# Substitutions in a minibinder against a TfoX C-terminal domain-containing protein

The target is a TfoX C-terminal domain-containing protein.

Target sequence: MGNLSRLSNIGKVIEQQLYEVGITTYEQLKESGSKQAWLKIKSIDPSACIHRLYALEGAIQGIKKSQLPAEMKADLKEFYNSFKGIKFNLS

Starting binder sequence: SREARREIGFRRLAAFQIVHLYDLRKAGATKRQERAERRRIVRKYAPGLTPDQVRRFKQFLENWIAQ

Here is the predicted structure of the unmutated complex.
């Protein structure tokens, strides 16, 4: 289970970013959850957008991000909006 | 490298604690309660962080709380 790009919504770019932050397996991604994984990616890629957050959740659930329930998208959007203006780079 | 692994671990800790504080806010925590939790978190994890990481951690948590 070390090939994350086999999951729904996860292409090579997202797979590489997950590897860089220490997430190499589906089990690790599921344990982390979409919000934690997204924050980790945001910490190395300030351009991480809400669609990447949806992509991560869809991958965990085994569905396309377009098929996420509206309630789930609303929760993820609320989370995203809480962090979209924050620089994760604290140098 | 060792420094790179240490930074990955720091980001993992930071991501975990931010989601924790978000969940507290969603459950009704006030900013005062969140700052109390930030102090507890920093005290707990600072021994395992470099001085620079502690400074960054404190500021990062406060930046989130202040929003």
């Amino acid at each position: 289970m070390g090939n994350l790009s086999r999951l729904s919504n996860i292409g090579k770019v997202i797979e590489q970013q997950l590897y860089e932050v220490g997430i190499t397996t589906y089990e690790q991604l599921k344990e982390s959850g979409s919000k934690q994984a997204w924050l980790k990616i945001k910490s190395i890629d300030p351009s991480a957008c809400i669609h990447r957050l949806y992509a991560l959740e869809g991958a965990i659930q085994g569905i396309k991000k377009s098929q996420l329930p509206a309630e789930m998208k609303a929760d993820l959007k609320e989370f995203y909006n809480s962090f979209k203006g924050i620089k994760f780079n604290l140098s | 490298s060792r420094e790179a692994r240490r930074e990955i671990g720091f980001r993992r800790l930071a991501a975990f604690q931010i989601v924790h504080l978000y969940d507290l806010r969603k459950a009704g925590a006030t900013k005062r309660q969140e700052r109390a939790e930030r102090r507890r978190i920093v005290r707990k994890y600072a021994p395992g962080l470099t001085p620079d990481q502690v400074r960054r951690f404190k500021q990062f948590l406060e930046n989130w709380i202040a929003q």

All structures and binding effects described here are predicted by computation rather than measured in a laboratory.

## 1. R12I

In the starting design, the first baseline, binder R12 rests against the similarly charged target K40. Can R12I be regarded as beneficial for engagement?

No, it is predicted to be inconsequential. I12 touches target V21 and K40, but removing the charge repulsion apparently brings no net gain. The baseline keeps R12.

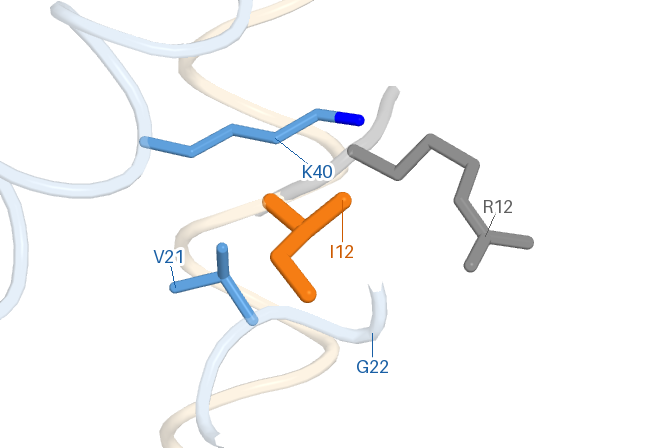
R12I beside target V21, G22 and K40, with the old side chain gray, the new one orange and target residues blue. Here and below, any dashes link polar atoms that lie close in one sampled model; a bond that most other predictions lack is treated as absent in the text.

## 2. R56M

Binder R56, in helix 3, lies against target L90. If R56M were adopted, would it be worth keeping?

No, predicted binding declines. The variant has no reliable modelled placement, so contacts cannot explain the loss.

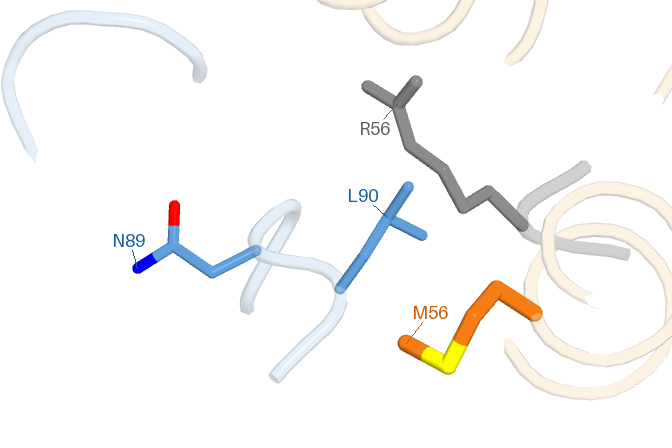
R56M beside target N89 and L90.

## 3. Q67L

Q67, the binder's last residue, touches target I86. Does Q67L compromise recognition?

Yes, predicted recognition suffers. Leucine might seem a natural partner for isoleucine, but the modelled complex becomes uncertain and reveals no cause.

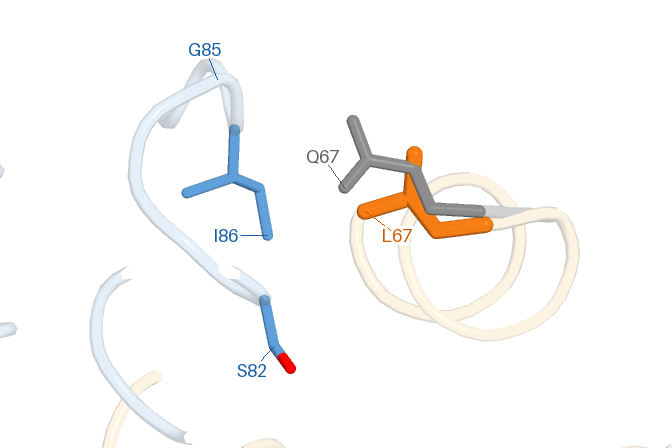
Q67L near target S82, G85 and I86.

## 4. R55V and Q67F

Binder R55, in helix 3, has no consistent target partner, while Q67 meets target I86. If you tried R55V with Q67F, what would you anticipate?

A decline is predicted, with no dependable bound arrangement. Neither substitution is isolated, though both variants with a hydrophobic final residue fare worse.

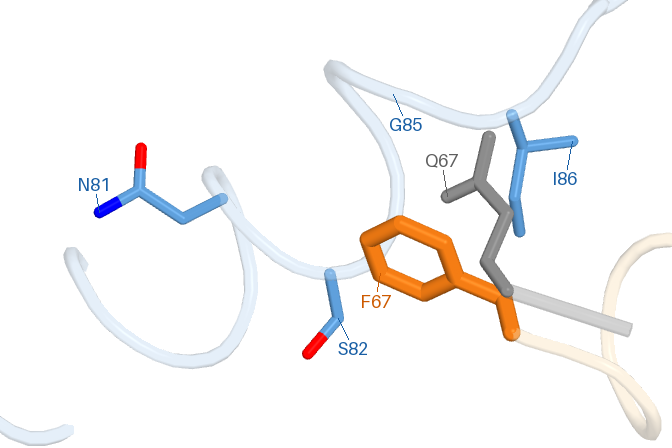
Q67F near target N81, S82, G85 and I86.

## 5. F60G

Binder F60, in helix 3, sits against target F88 and L90. Can F60G be regarded as beneficial?

No, it is predicted to be detrimental, and the binder's position becomes unclear. Glycine probably removes hydrophobic packing and may also loosen the helix.

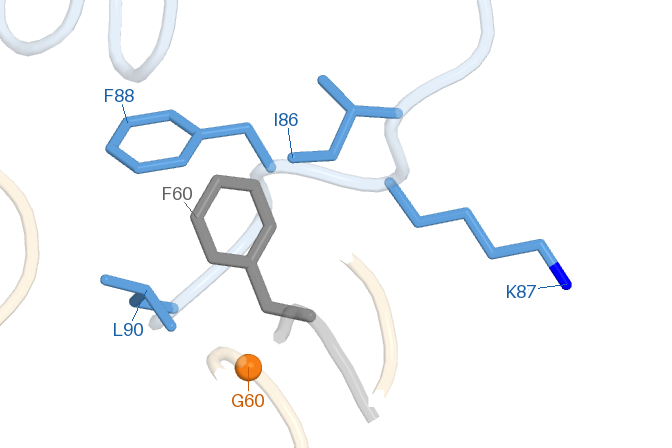
F60G beside target I86, K87, F88 and L90.

## 6. I18P and Y22R

In binder helix 1, I18 contacts target L39 and F83, and Y22 contacts target F79. Would I18P with Y22R be worth keeping?

No, predicted binding declines sharply, and no convincing complex emerges. Proline may disrupt the helix, while arginine brings charge to an aromatic patch. Either could be responsible.

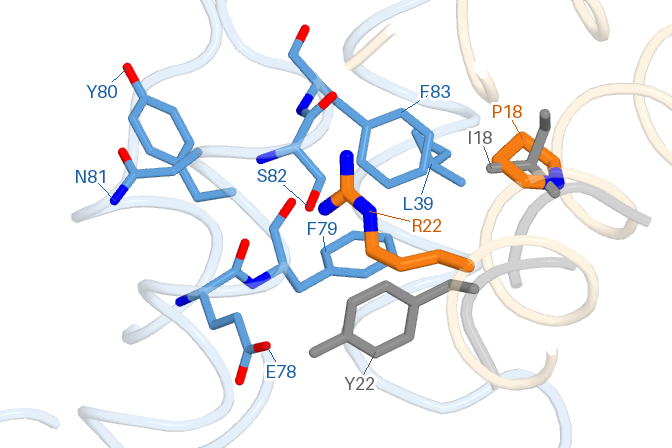
I18P and Y22R laid onto the baseline's pose, near target residues including L39, F79 and F83.

## 7. R11P

Binder R11, in helix 1, leans on target S43. Does R11P compromise recognition?

Yes, recognition is predicted to weaken, and the binder cannot be placed reliably. Proline lacks the backbone hydrogen used in helical bonding, so distortion of helix 1 is a plausible cause.

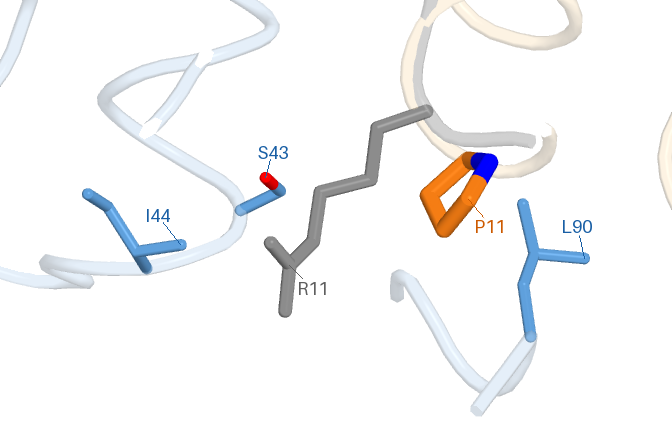
R11P near target S43, I44 and L90.

## 8. F16V

Binder F16, in helix 1, lies against target Q36. If you tried F16V, what would you anticipate?

A large improvement is predicted, and this variant becomes the baseline. V16 still touches target Q36. Binder R12 gains packing and a backbone hydrogen bond at target V21, and binder R11 reaches target F88, although binder R56 and Q67 lose packing contacts. The smaller side chain may let helix 1 settle more favorably against the target.

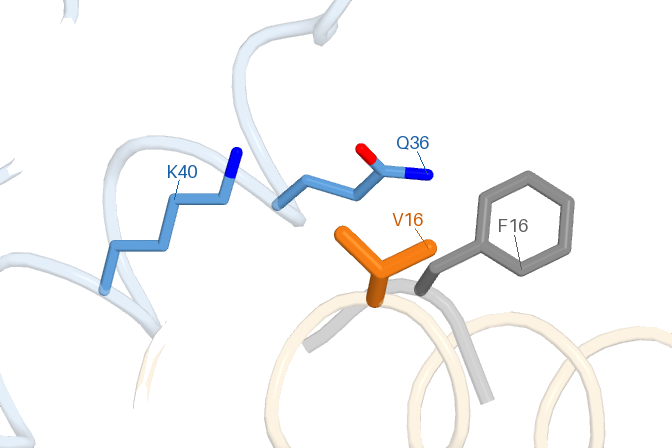
F16V beside target Q36 and K40.

## 9. I8R and W64F

In the new baseline, I8 in helix 1 grazes target E20, V21 and I44, while W64 in helix 3 rests on target S82 and F83. Can I8R with W64F be regarded as beneficial?

No, the pair is predicted to be strongly detrimental. R8 only brushes target E20 and V21, and F64 retains just target F83. Binder R11 and R12 lose their hydrogen bonds to the target backbone, which may contribute, but this variant cannot separate the two substitutions.

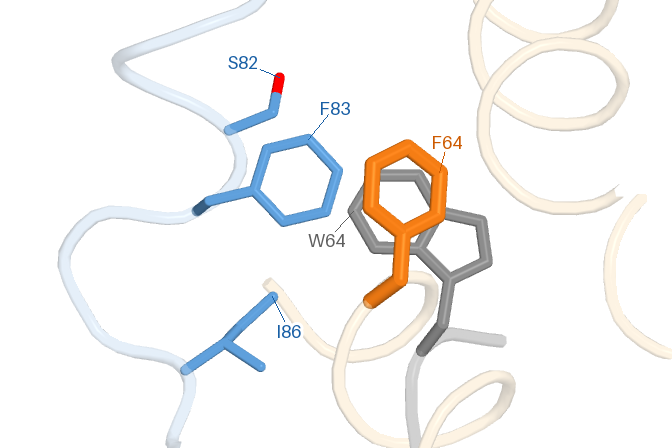
W64F beside target S82, F83 and I86.

## 10. I8R

Binder I8 lightly touches the target's acidic E20 and hydrophobic V21 and I44. If I8R alone were adopted, would it be worth keeping?

No, predicted binding falls steeply even with W64 intact. R8 finds no stable partner, despite the nearby acid. Binder R11 and R56 lose hydrogen bonds to the backbone of target S43 and F88, respectively, suggesting a disturbance that spreads across the interface.

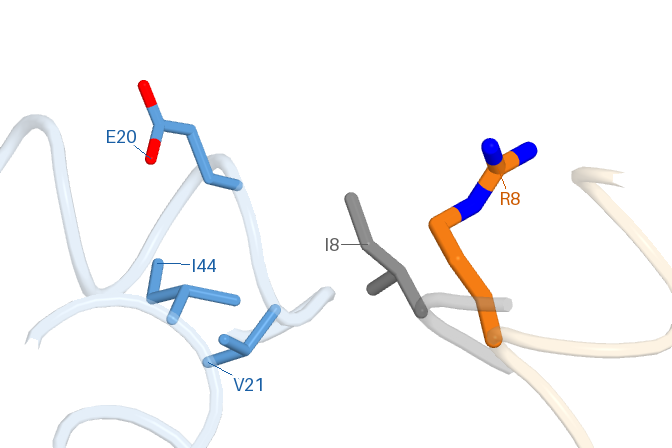
I8R near target E20, V21 and I44.

## 11. R55F and F60T

Binder R55 just reaches target S91, while F60 nestles against target I86, F88 and L90. Does R55F with F60T compromise recognition?

Yes, predicted recognition is compromised. F55 makes no lasting contact, and T60 only skims target K87 and N89. Lost hydrophobic packing at position 60 is a likely contributor, as with F60G, though R55F may share the blame.

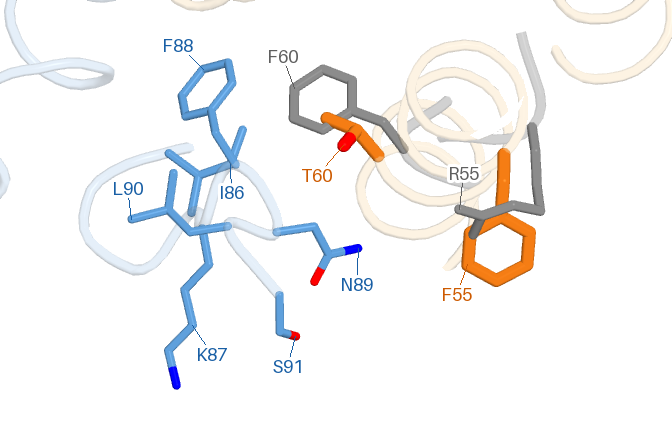
R55F and F60T along the target loop from I86 to S91.

## 12. Y22R and F60Q

Binder Y22 lies against target F79, S82 and F83, and F60 against target I86, F88 and L90. What would you anticipate from Y22R with F60Q?

A large decline is predicted, leaving no trustworthy bound structure. Both substitutions put polar groups against mostly hydrophobic surfaces, a probable mismatch, although their separate costs are unknown.

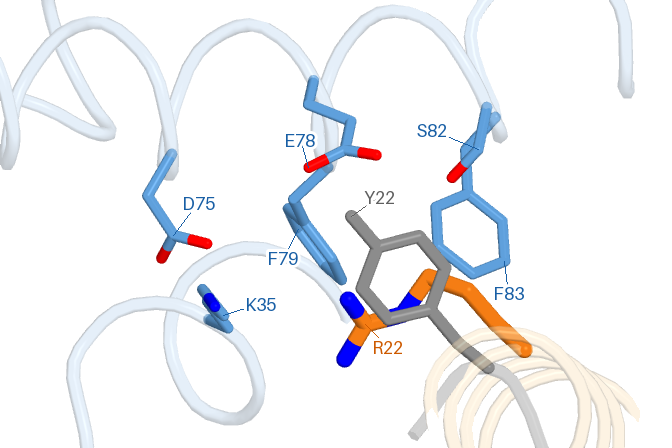
Y22R near target K35, D75, E78, F79, S82 and F83.

## 13. I8Y

Binder I8 makes only glancing contact with target E20, V21 and I44. Can I8Y be regarded as beneficial?

No, it is predicted to be highly detrimental. Y8 presses against target I44, but binder R12 loses its hydrogen bond to the backbone of target V21. Together with I8R, this suggests that the site tolerates larger, more polar side chains poorly.

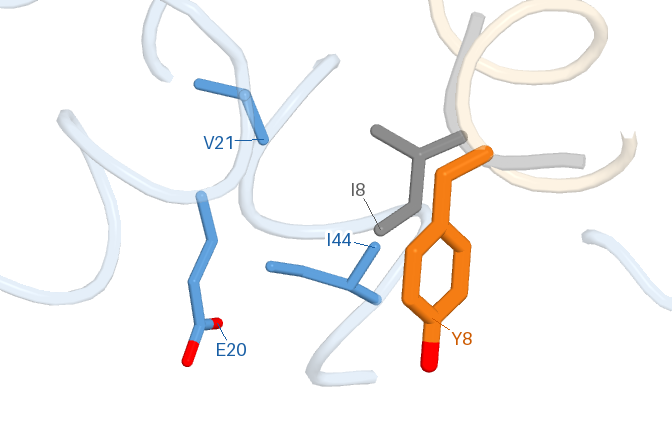
I8Y near target E20, V21 and I44.

## 14. R56Y

Binder R56 hydrogen-bonds to the backbone of target F88 and L90. If R56Y were adopted, would it be worth keeping?

No, predicted binding declines. Y56 lies against those two residues and bonds instead to the backbone of target K87, while binder K26 loses its salt bridge to target D75. Arginine, with its several hydrogen-bond donors, may suit this loop better than tyrosine or methionine.

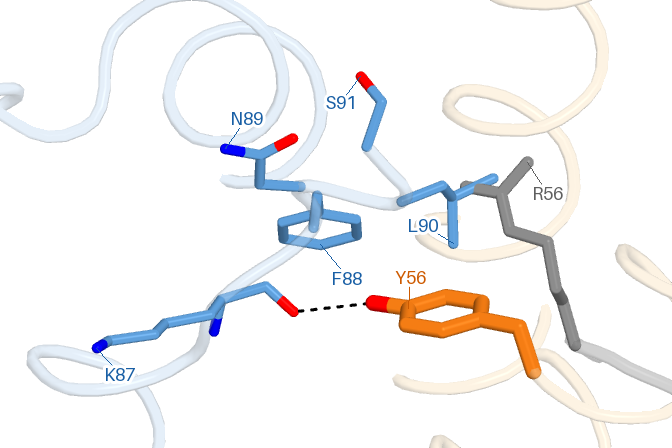
R56Y along the target loop from K87 to S91.

## 15. I18L and F60I

Binder I18 touches target L39 and F83, and F60 touches target I86, F88 and L90. Does I18L with F60I compromise recognition?

No, predicted recognition improves, and both substitutions join F16V in the baseline. L18 keeps the old contacts and adds target I86 and F88, while I60 retains target F88 and L90. Binder W64 now hydrogen-bonds to target S82. The two hydrophobic side chains may share the surface more effectively, but neither can be credited alone.

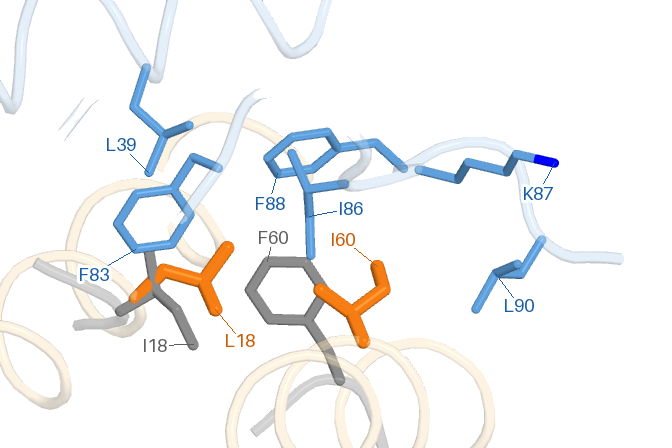
I18L and F60I among target L39, F83, I86, K87, F88 and L90.

## 16. R56I and W64M

Binder R56 bonds to the backbone of target F88 and L90, while W64 bonds to target S82 and rests on target F83. If you tried R56I with W64M, what would you anticipate?

A decline is predicted. I56 touches target L90 and M64 touches target F83, but the hydrogen bonds at both positions disappear. Packing alone apparently cannot replace them.

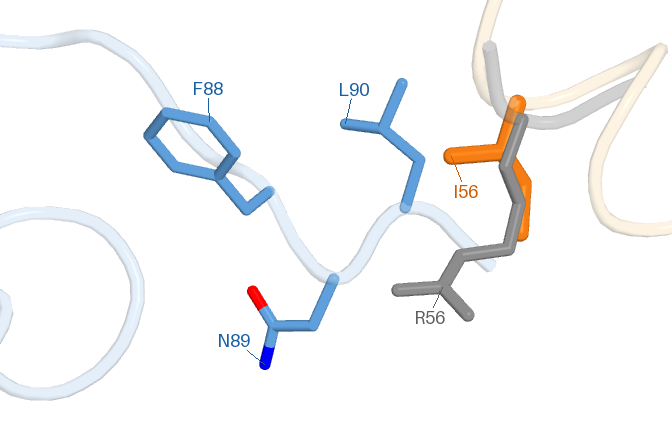
R56I beside target F88, N89 and L90.

## What the target wants from a binder

The best design carries F16V, I18L and F60I. Its interface is modelled with confidence, and it is predicted to bind far better than the starting design.

Final binder sequence: SREARREIGFRRLAAVQLVHLYDLRKAGATKRQERAERRRIVRKYAPGLTPDQVRRFKQILENWIAQ

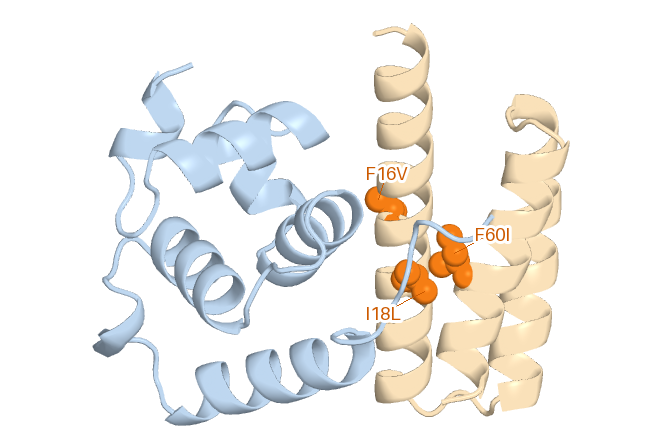
The final complex, with the target pale blue, the binder pale orange and the substituted side chains V16, L18 and I60 as orange spheres.

The predictions favor a hydrophobic center, with binder L18, V19, Y22, I60 and W64 covering target L39, F79, F83, I86, F88 and L90. Leucine at 18 and isoleucine at 60 are supported as a pair. Compact aliphatic side chains are also preferred at two other binder sites: valine over phenylalanine at 16, and isoleucine over arginine or tyrosine at 8.

Around this center, the favored design places hydrogen-bond donors. Binder R11 and R12 reach the backbone of target S43 and V21, binder R56 the backbone of target F88 and L90, and binder W64 reaches target S82. The predictions argue against proline in helix 1, glycine or polar residues at 60, replacing R56, and a bulky hydrophobic residue at 67. Arginine at 22 and replacements for W64 also look unpromising, though they appear only alongside other substitutions.